The binder covers a surface of a thioredoxin-related protein from Desulfobotulus where a helix, with proline and serine at its start, meets several partly hydrophobic loops. The binder is a nanobody that reaches this surface with its three CDR loops and part of its framework. All structures and binding effects here are computed estimates that experiments would have to confirm.

Target: MQVFRMMTVSFLLFWTASAALAGDEIVWLSKDQAVERAAAEGKKIYYYFYTPSCPSCQIMGENTLKDPEVIRMLNASFFSTRVHAAQNRAQAESLGVTLVPTSIFFSAEGEEISRQSGYLPPDEFVEVLKKADVEK

Starting binder: QVQLQESGGGLVQAGGSLRLSCAASGTTFSIKAMGWYRQAPGKERELVAGITRSGITAYADSVKSRFTISRDNAKNTVYLQMNSLKPEDTAVYYCAADTSRVDTIVYWGQGTQVTVSS

Here is the predicted structure of the unmutated complex.
């Protein structure tokens, strides 16, 4: 009985410490993982379309997507996936993505909620996330 | 539709400074951001610094506090002030500009060599 309580406390403490460390970066999933988990857990999906050579994309990745509040909100309320648009042209075309960076939000059922094209600073992106989180 | 002309590269001793310039011409109203990338032999091209039309900047961790990107909107020119240069900063430096369009190729300059000797 005492061994069982010590093990459960240790797992909870370890789990909370891991969650705190994981909060330093966005948890990027594959498309299939994001879609599957969204359907299973009833959470929304964030698609981030980018290219590495795009200065606007790099600035968003270094500023907005590294903002602590943006990270916290994305990891708490969404399943996040990113798409290299030049390497995945069929996917980008099927969603009508003509600009990078582009952020698209989907319901757990796969219905598009909203999209934002171009760079957004952290404070504006937080407002976008709040709106996407309450939609359904 | 956009041409980029780089200047200011060269040879400098470690600890020295260089200032790179990149002048944009053509349909420059369409440019949303510009940046500097670098490529050392045998390595992939990597971001050094970027700046939006409104002046928001980003830097690679390896150059923070030593390099400063700035822009002159009237001249459609971006600058990279490189201070406290190290031998590992040796690379070809490329200017890039984007219009945020997926179907638009990112515009690149021809590159300028920066060589930092110890």
């Amino acid at each position: 009985m005492q061994v069982f309580r010590m093990m459960t406390v240790s797992f909870l403490l370890f789990w909370t410490a891991s969650a705190a460390l994981a909060g330093d970066e966005i948890v990027w999933l594959s498309k299939d993982q994001a879609v599957e988990r969204a359907a299973a857990e009833g959470k929304k999906i964030y698609y981030y379309f980018y290219t590495p050579s795009c200065p606007s994309c790099q600035i968003m990745g270094e500023n907005t997507l590294k903002d602590p509040e943006v990270i916290r909100m994305l990891n708490a309320s969404f399943f996040s996936t990113r798409v290299h648009a030049a390497q995945n042209r069929a996917q980008a075309e099927s969603l009508g993505v003509t600009l990078v960076p582009t952020s698209i939000f989907f319901s757990a059922e796969g219905e598009e909620i909203s999209r934002q094209s171009g760079y957004l600073p952290p404070d504006e992106f937080v407002e976008v996330l709040k709106k996407a989180d309450v939609e359904k | 539709q956009v041409q980029l002309q780089e200047s200011g590269g060269g040879l400098v001793q470690a600890g020295g400074s260089l200032r790179l310039s990149c002048a944009a011409s053509g349909t420059t109203f369409s440019i949303k951001a510009m940046g500097w990338y670098r490529q050392a032999p045998g390595k992939e091209r990597e971001l050094v610094a970027g700046i939006t039309r409104s002046g928001i900047t980003a830097y690679a961790d390896s150059v923070k506090s030593r390099f400063t990107i700035s822009r002159d909107n009237a001249k459609n020119t971006v600058y990279l002030q490189m201070n406290s240069l190290k031998p590992e900063d040796t690379a070809v430096y490329y200017c890039a500009a984007d219009t945020s369009r997926v179907d638009t190729i990112v515009y690149w300059g021809q590159g300028t060599q920066v060589t930092v000797s110890s």

Numbering runs sequentially along each chain, not by an antibody scheme.

## Mutant 1: V102I

Basically, V102I leaves predicted binding about where it was. In CDR3, Val102 rests against target Ala85 and Val97 through Val100, with a backbone hydrogen bond to Thr98. Isoleucine keeps all this and adds a bond from its backbone to target Arg89, without clear benefit. Valine stays.

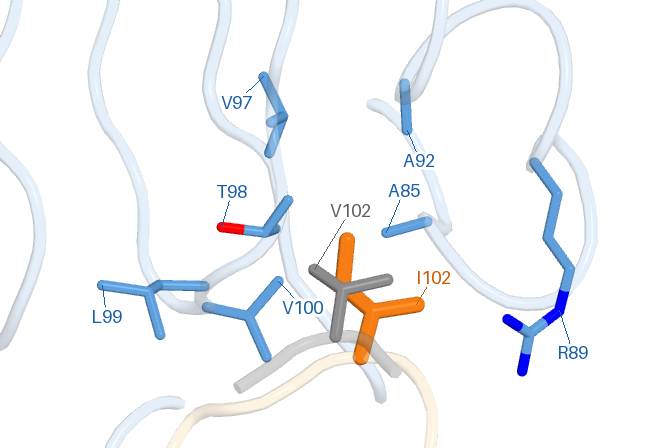
V102I, with the old side chain gray, the new one orange, and target residues including Ala85, Arg89 and Val97 blue. Each close-up shows one of several predicted models, with close polar atoms joined by dashes; the text follows the consensus of the predictions, so the two can differ.

## Mutant 2: T57S

Here is the call for T57S: predicted binding is flat. This CDR2 residue hydrogen-bonds to target Asn63 through its backbone either way, so the lost methyl group probably matters little. Threonine stays.

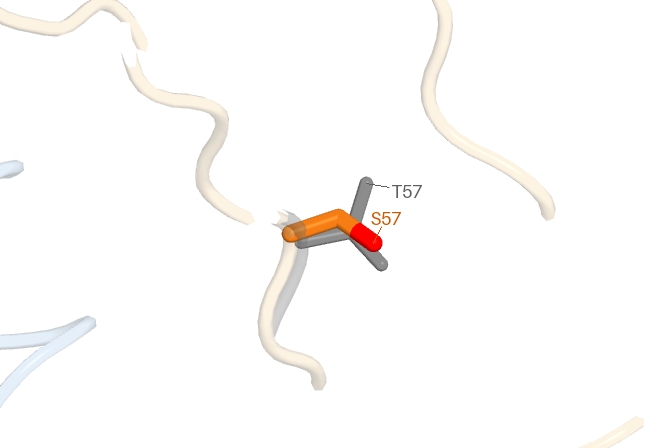
T57S, with no target residue near enough to draw.

## Mutant 3: Y59W, A96Q

The binder bearing Y59W and A96Q is predicted to engage the target far less tightly than the starting design. Tyr59 in CDR2 only grazes target Glu62, as Ala96 in CDR3 does target Pro55. The larger replacements may crowd the interface, but the mutant has no reliable pose to inspect.

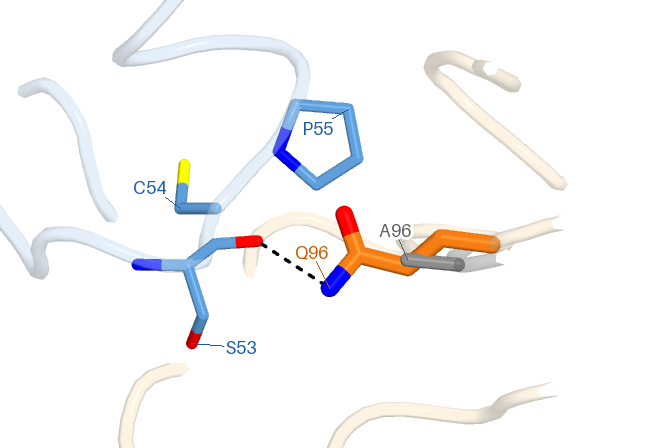
A96Q beside target Ser53, Cys54 and Pro55.

## Mutant 4: D98T

So, D98T versus the best design so far: the mutant is expected to bind much more weakly. Asp98 in CDR3 lies against target Cys54, Pro55 and Ser56, hydrogen-bonding to both the backbone and side chain of Ser56. A carboxylate suits the start of a helix, and neutral threonine probably cannot substitute. No dependable pose emerges.

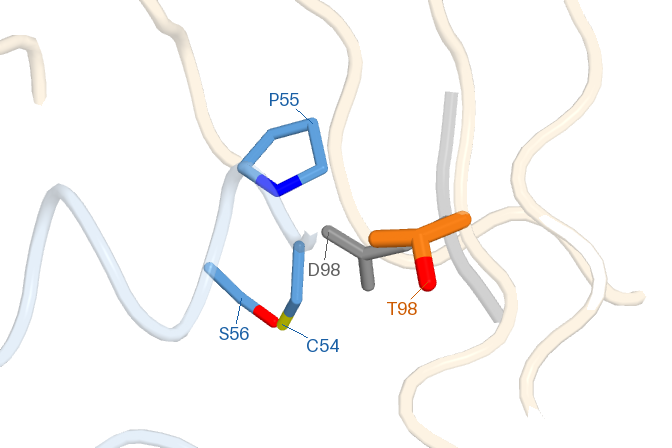
D98T beside target Cys54, Pro55 and Ser56.

## Mutant 5: R101I, V106A

Next come R101I and V106A. Predicted affinity: much worse. In CDR3, Arg101 leans on target Leu99 and Val106 on target Ser53. Either contact might suffer, but the mutant cannot be placed confidently, so the cause remains open.

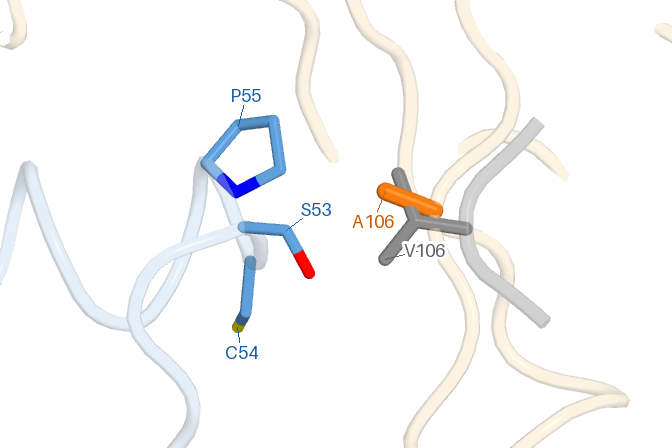
V106A beside target Ser53, Cys54 and Pro55.

## Mutant 6: A33V, I56L, A97I

Basically, A33V, I56L and A97I push predicted binding sharply downward. Ala33 in CDR1 sits against target Pro55 and Ser56, Ile56 in CDR2 meets target Tyr119, and Ala97 in CDR3 brushes Pro55. Enlarging the alanines may crowd that proline, although three changes and an uncertain pose leave this an inference.

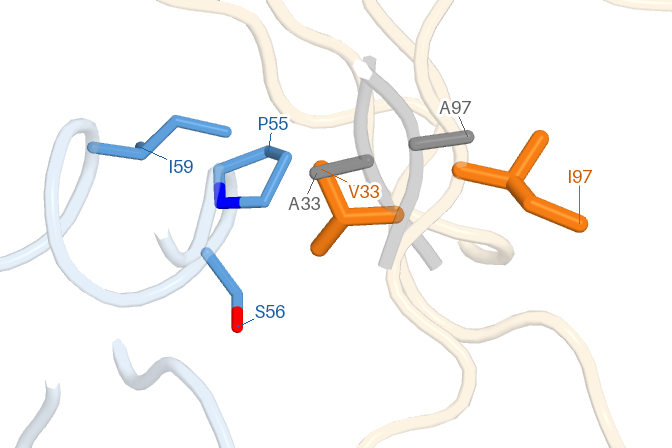
A33V and A97I near target Pro55, Ser56 and Ile59.

## Mutant 7: S100G

The call for S100G: predicted binding is up. Glycine keeps this CDR3 position's backbone-to-backbone hydrogen bond with target Val100. Serine's additional bond disappears, and binder Arg101 loosens from target Leu99, so the contacts do not explain the gain. Perhaps glycine lets the loop settle with less strain. S100G is carried forward.

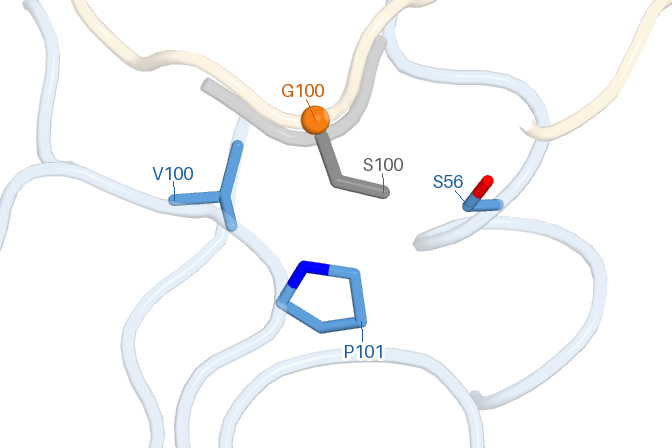
S100G near target Ser56, Val100 and Pro101.

## Mutant 8: G35I

With G35I, the binder is expected to hold the target far less tightly than the best design so far. Gly35 in CDR1 just reaches target Pro55, and there may be no room for a branched side chain. The mutant finds no convincing pose.

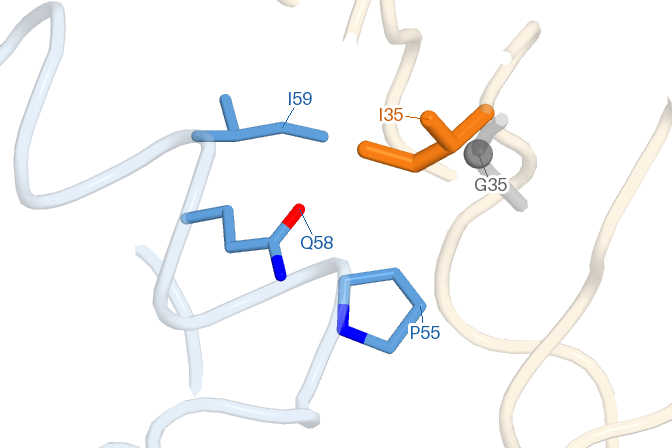
G35I near target Pro55, Gln58 and Ile59.

## Mutant 9: V102I, T104N

So, V102I with T104N versus the best design so far: the mutant is predicted to bind tighter. In the glycine-bearing CDR3, Val102 contacts target Ala85, Thr98 and Leu99, and isoleucine regains target Val97 and Val100. Binder position 104 makes no lasting contact before or after. Better hydrophobic filling is plausible, but V102I alone was neutral in the starting design, and neither change is isolated here. Both are kept.

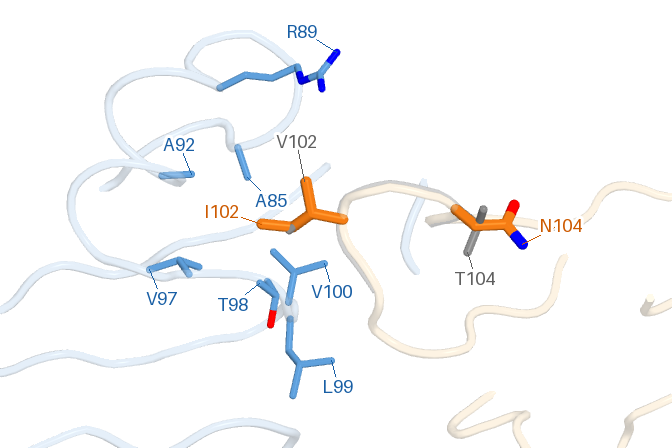
V102I and T104N, with target residues including Ala85, Val97 and Val100.

## Mutant 10: A97V, I105L

Now take A97V and I105L, both in CDR3. Computed affinity: greatly reduced. Position 97 still only skims target Pro55. Ile105 nestles against target Thr51 and Cys54, whereas leucine hardly reaches Thr51. Side-chain shape may matter here, though the added bulk at 97 could also contribute.

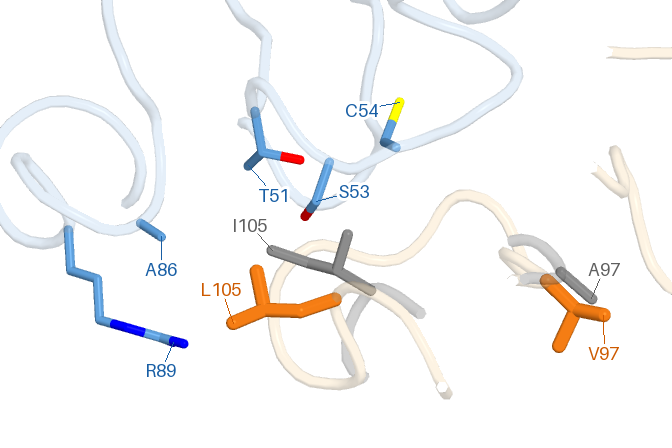
I105L and A97V, with target residues including Thr51 and Cys54.

## Mutant 11: T57H, D98I, V106T

Basically, T57H, D98I and V106T drive modelled binding far downward. Ile98 lies against target Ser56, Ile59 and Tyr119 without aspartate's hydrogen bonds. His57 loses the bond to target Asn63, and Thr106 leaves target Ser53. The binder shifts, moving its Ala33 off target Pro55, and a new salt bridge from its Lys32 to target Glu124 does not compensate. Given D98T, losing aspartate is a likely contributor.

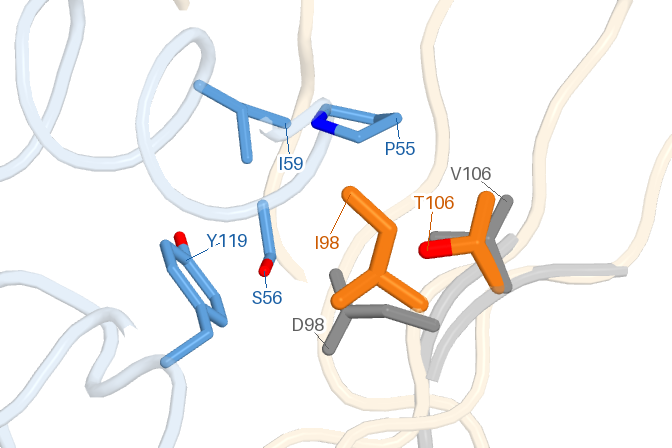
D98I and V106T near target Pro55, Ser56, Ile59 and Tyr119, with the old binder laid onto the new pose.

## Mutant 12: A33Y, G35Y, R101S

Here is the call for A33Y, G35Y and R101S: predicted binding is steeply down. Tyr33 and Tyr35 hydrogen-bond to the target backbone at Tyr119 and Ser56 respectively, while binder position 101 remains peripheral. But the pose moves, and framework Tyr37 loses its bonds to the backbone of target Pro52 and Ser53. The new rings probably fit only by displacing the binder.

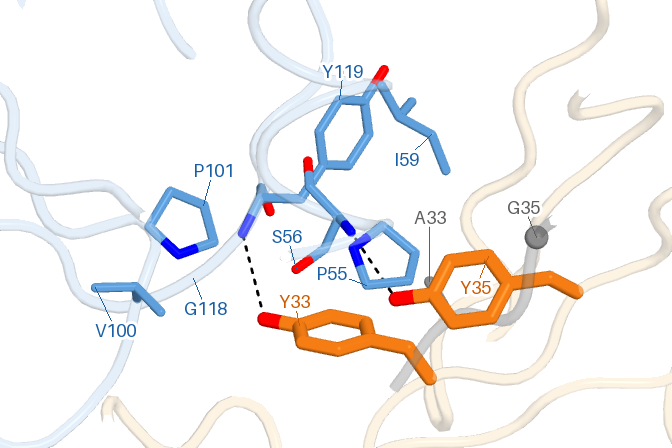
A33Y and G35Y, with target residues including Pro55, Ser56 and Tyr119.

## Mutant 13: T52W, V106T

The binder bearing T52W and V106T is predicted to grip far less tightly than the best design so far. In CDR2, Trp52 keeps threonine's contacts with target Ile59 and Tyr119 and adds Ser56. Thr106 gains a hydrogen bond to the backbone of target Ser53, while binder Tyr37 loses its own. That exchange or tryptophan's bulk could be responsible.

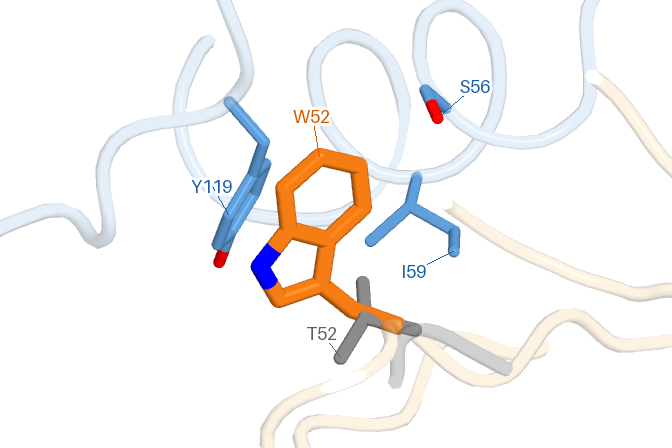
T52W beside target Ser56, Ile59 and Tyr119.

## Mutant 14: G50K

So, G50K versus the best design so far: computed binding is far weaker. Gly50 in CDR2 lightly touches target Ile59. A long, charged lysine probably fits poorly against this hydrophobic residue, although no trustworthy pose confirms it.

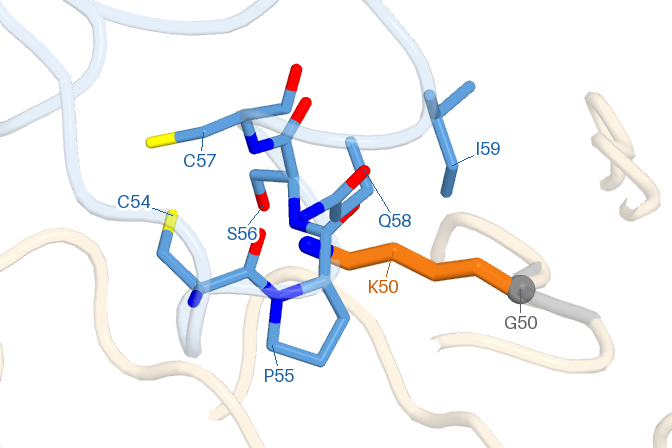
G50K laid onto the earlier design's pose, near target Cys54 through Ile59.

## Mutant 15: G100S

Next is G100S. Predicted affinity: worsened. Serine restores its extra hydrogen bond to the backbone of target Val100, while binder Thr52 loses its packing with target Tyr119. The reversal agrees with S100G: an additional hydrogen bond need not help. Glycine stays.

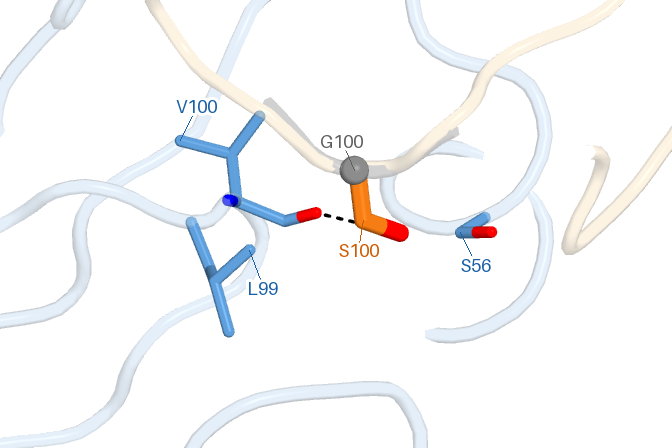
G100S near target Ser56, Leu99 and Val100.

## Mutant 16: I56W, Y59I, I102L

Basically, I56W, Y59I and I102L push predicted binding upward. Trp56 extends isoleucine's contact with target Tyr119 to Pro121 and Pro122, whose rings suit an aromatic partner. Ile59 gives up a glancing contact with target Glu62, and binder Asp61 no longer sits near that like charge. Leu102 drops target Leu99 but keeps its other contacts. Broader packing and less repulsion may both help, though no change is isolated. All three are kept.

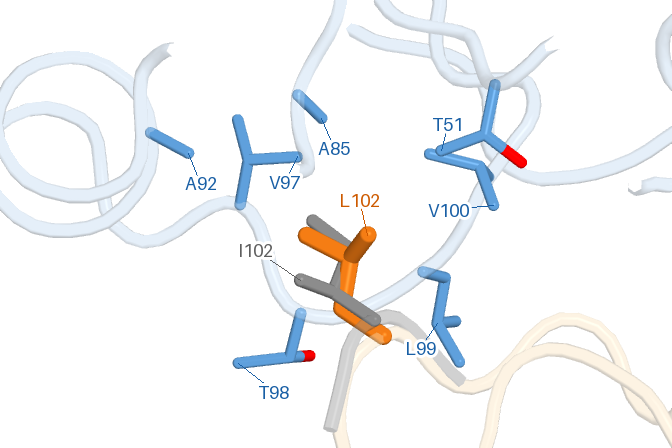
I102L, with target residues including Ala85, Val97, Thr98 and Val100.

## What this target wants

The best design overall carries I56W, Y59I, S100G, V102L and T104N. It has a confidently modelled interface and is predicted to bind far better than the start.

Final binder: QVQLQESGGGLVQAGGSLRLSCAASGTTFSIKAMGWYRQAPGKERELVAGITRSGWTAIADSVKSRFTISRDNAKNTVYLQMNSLKPEDTAVYYCAADTGRLDNIVYWGQGTQVTVSS

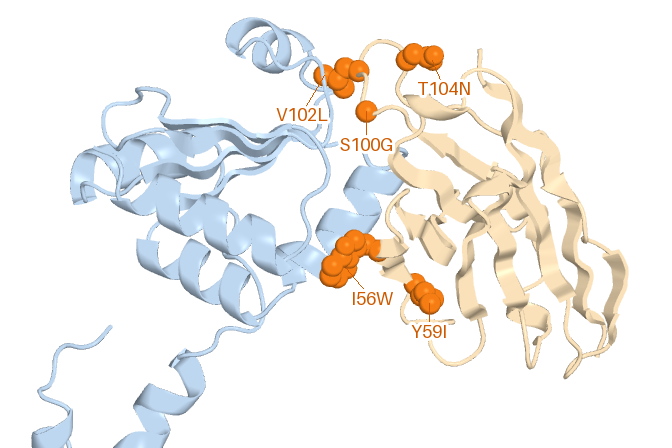
The final complex, with the target pale blue, the binder pale orange and side chains that differ from the start as orange spheres.

The predictions favor a binder anchored by Asp98 at target Ser56, with framework Tyr37 bonding to the backbone of target Pro52 and Ser53. In CDR3 they favor glycine at 100 and an aliphatic residue at 102, both pairing with the target's backbone, and retaining Ile105 against target Thr51. In CDR2, position 57 accepts threonine or serine, while tryptophan at 56 appears to suit the target's Tyr119, Pro121 and Pro122 patch, though it was tested only in combination.

They disfavor replacing Asp98 or adding bulk opposite target Pro55 and Ile59. Single changes support keeping binder Gly35 and Gly50, and combined changes suggest, less firmly, keeping binder positions 33, 52, 96 and 97 small and leaving Val106 in place.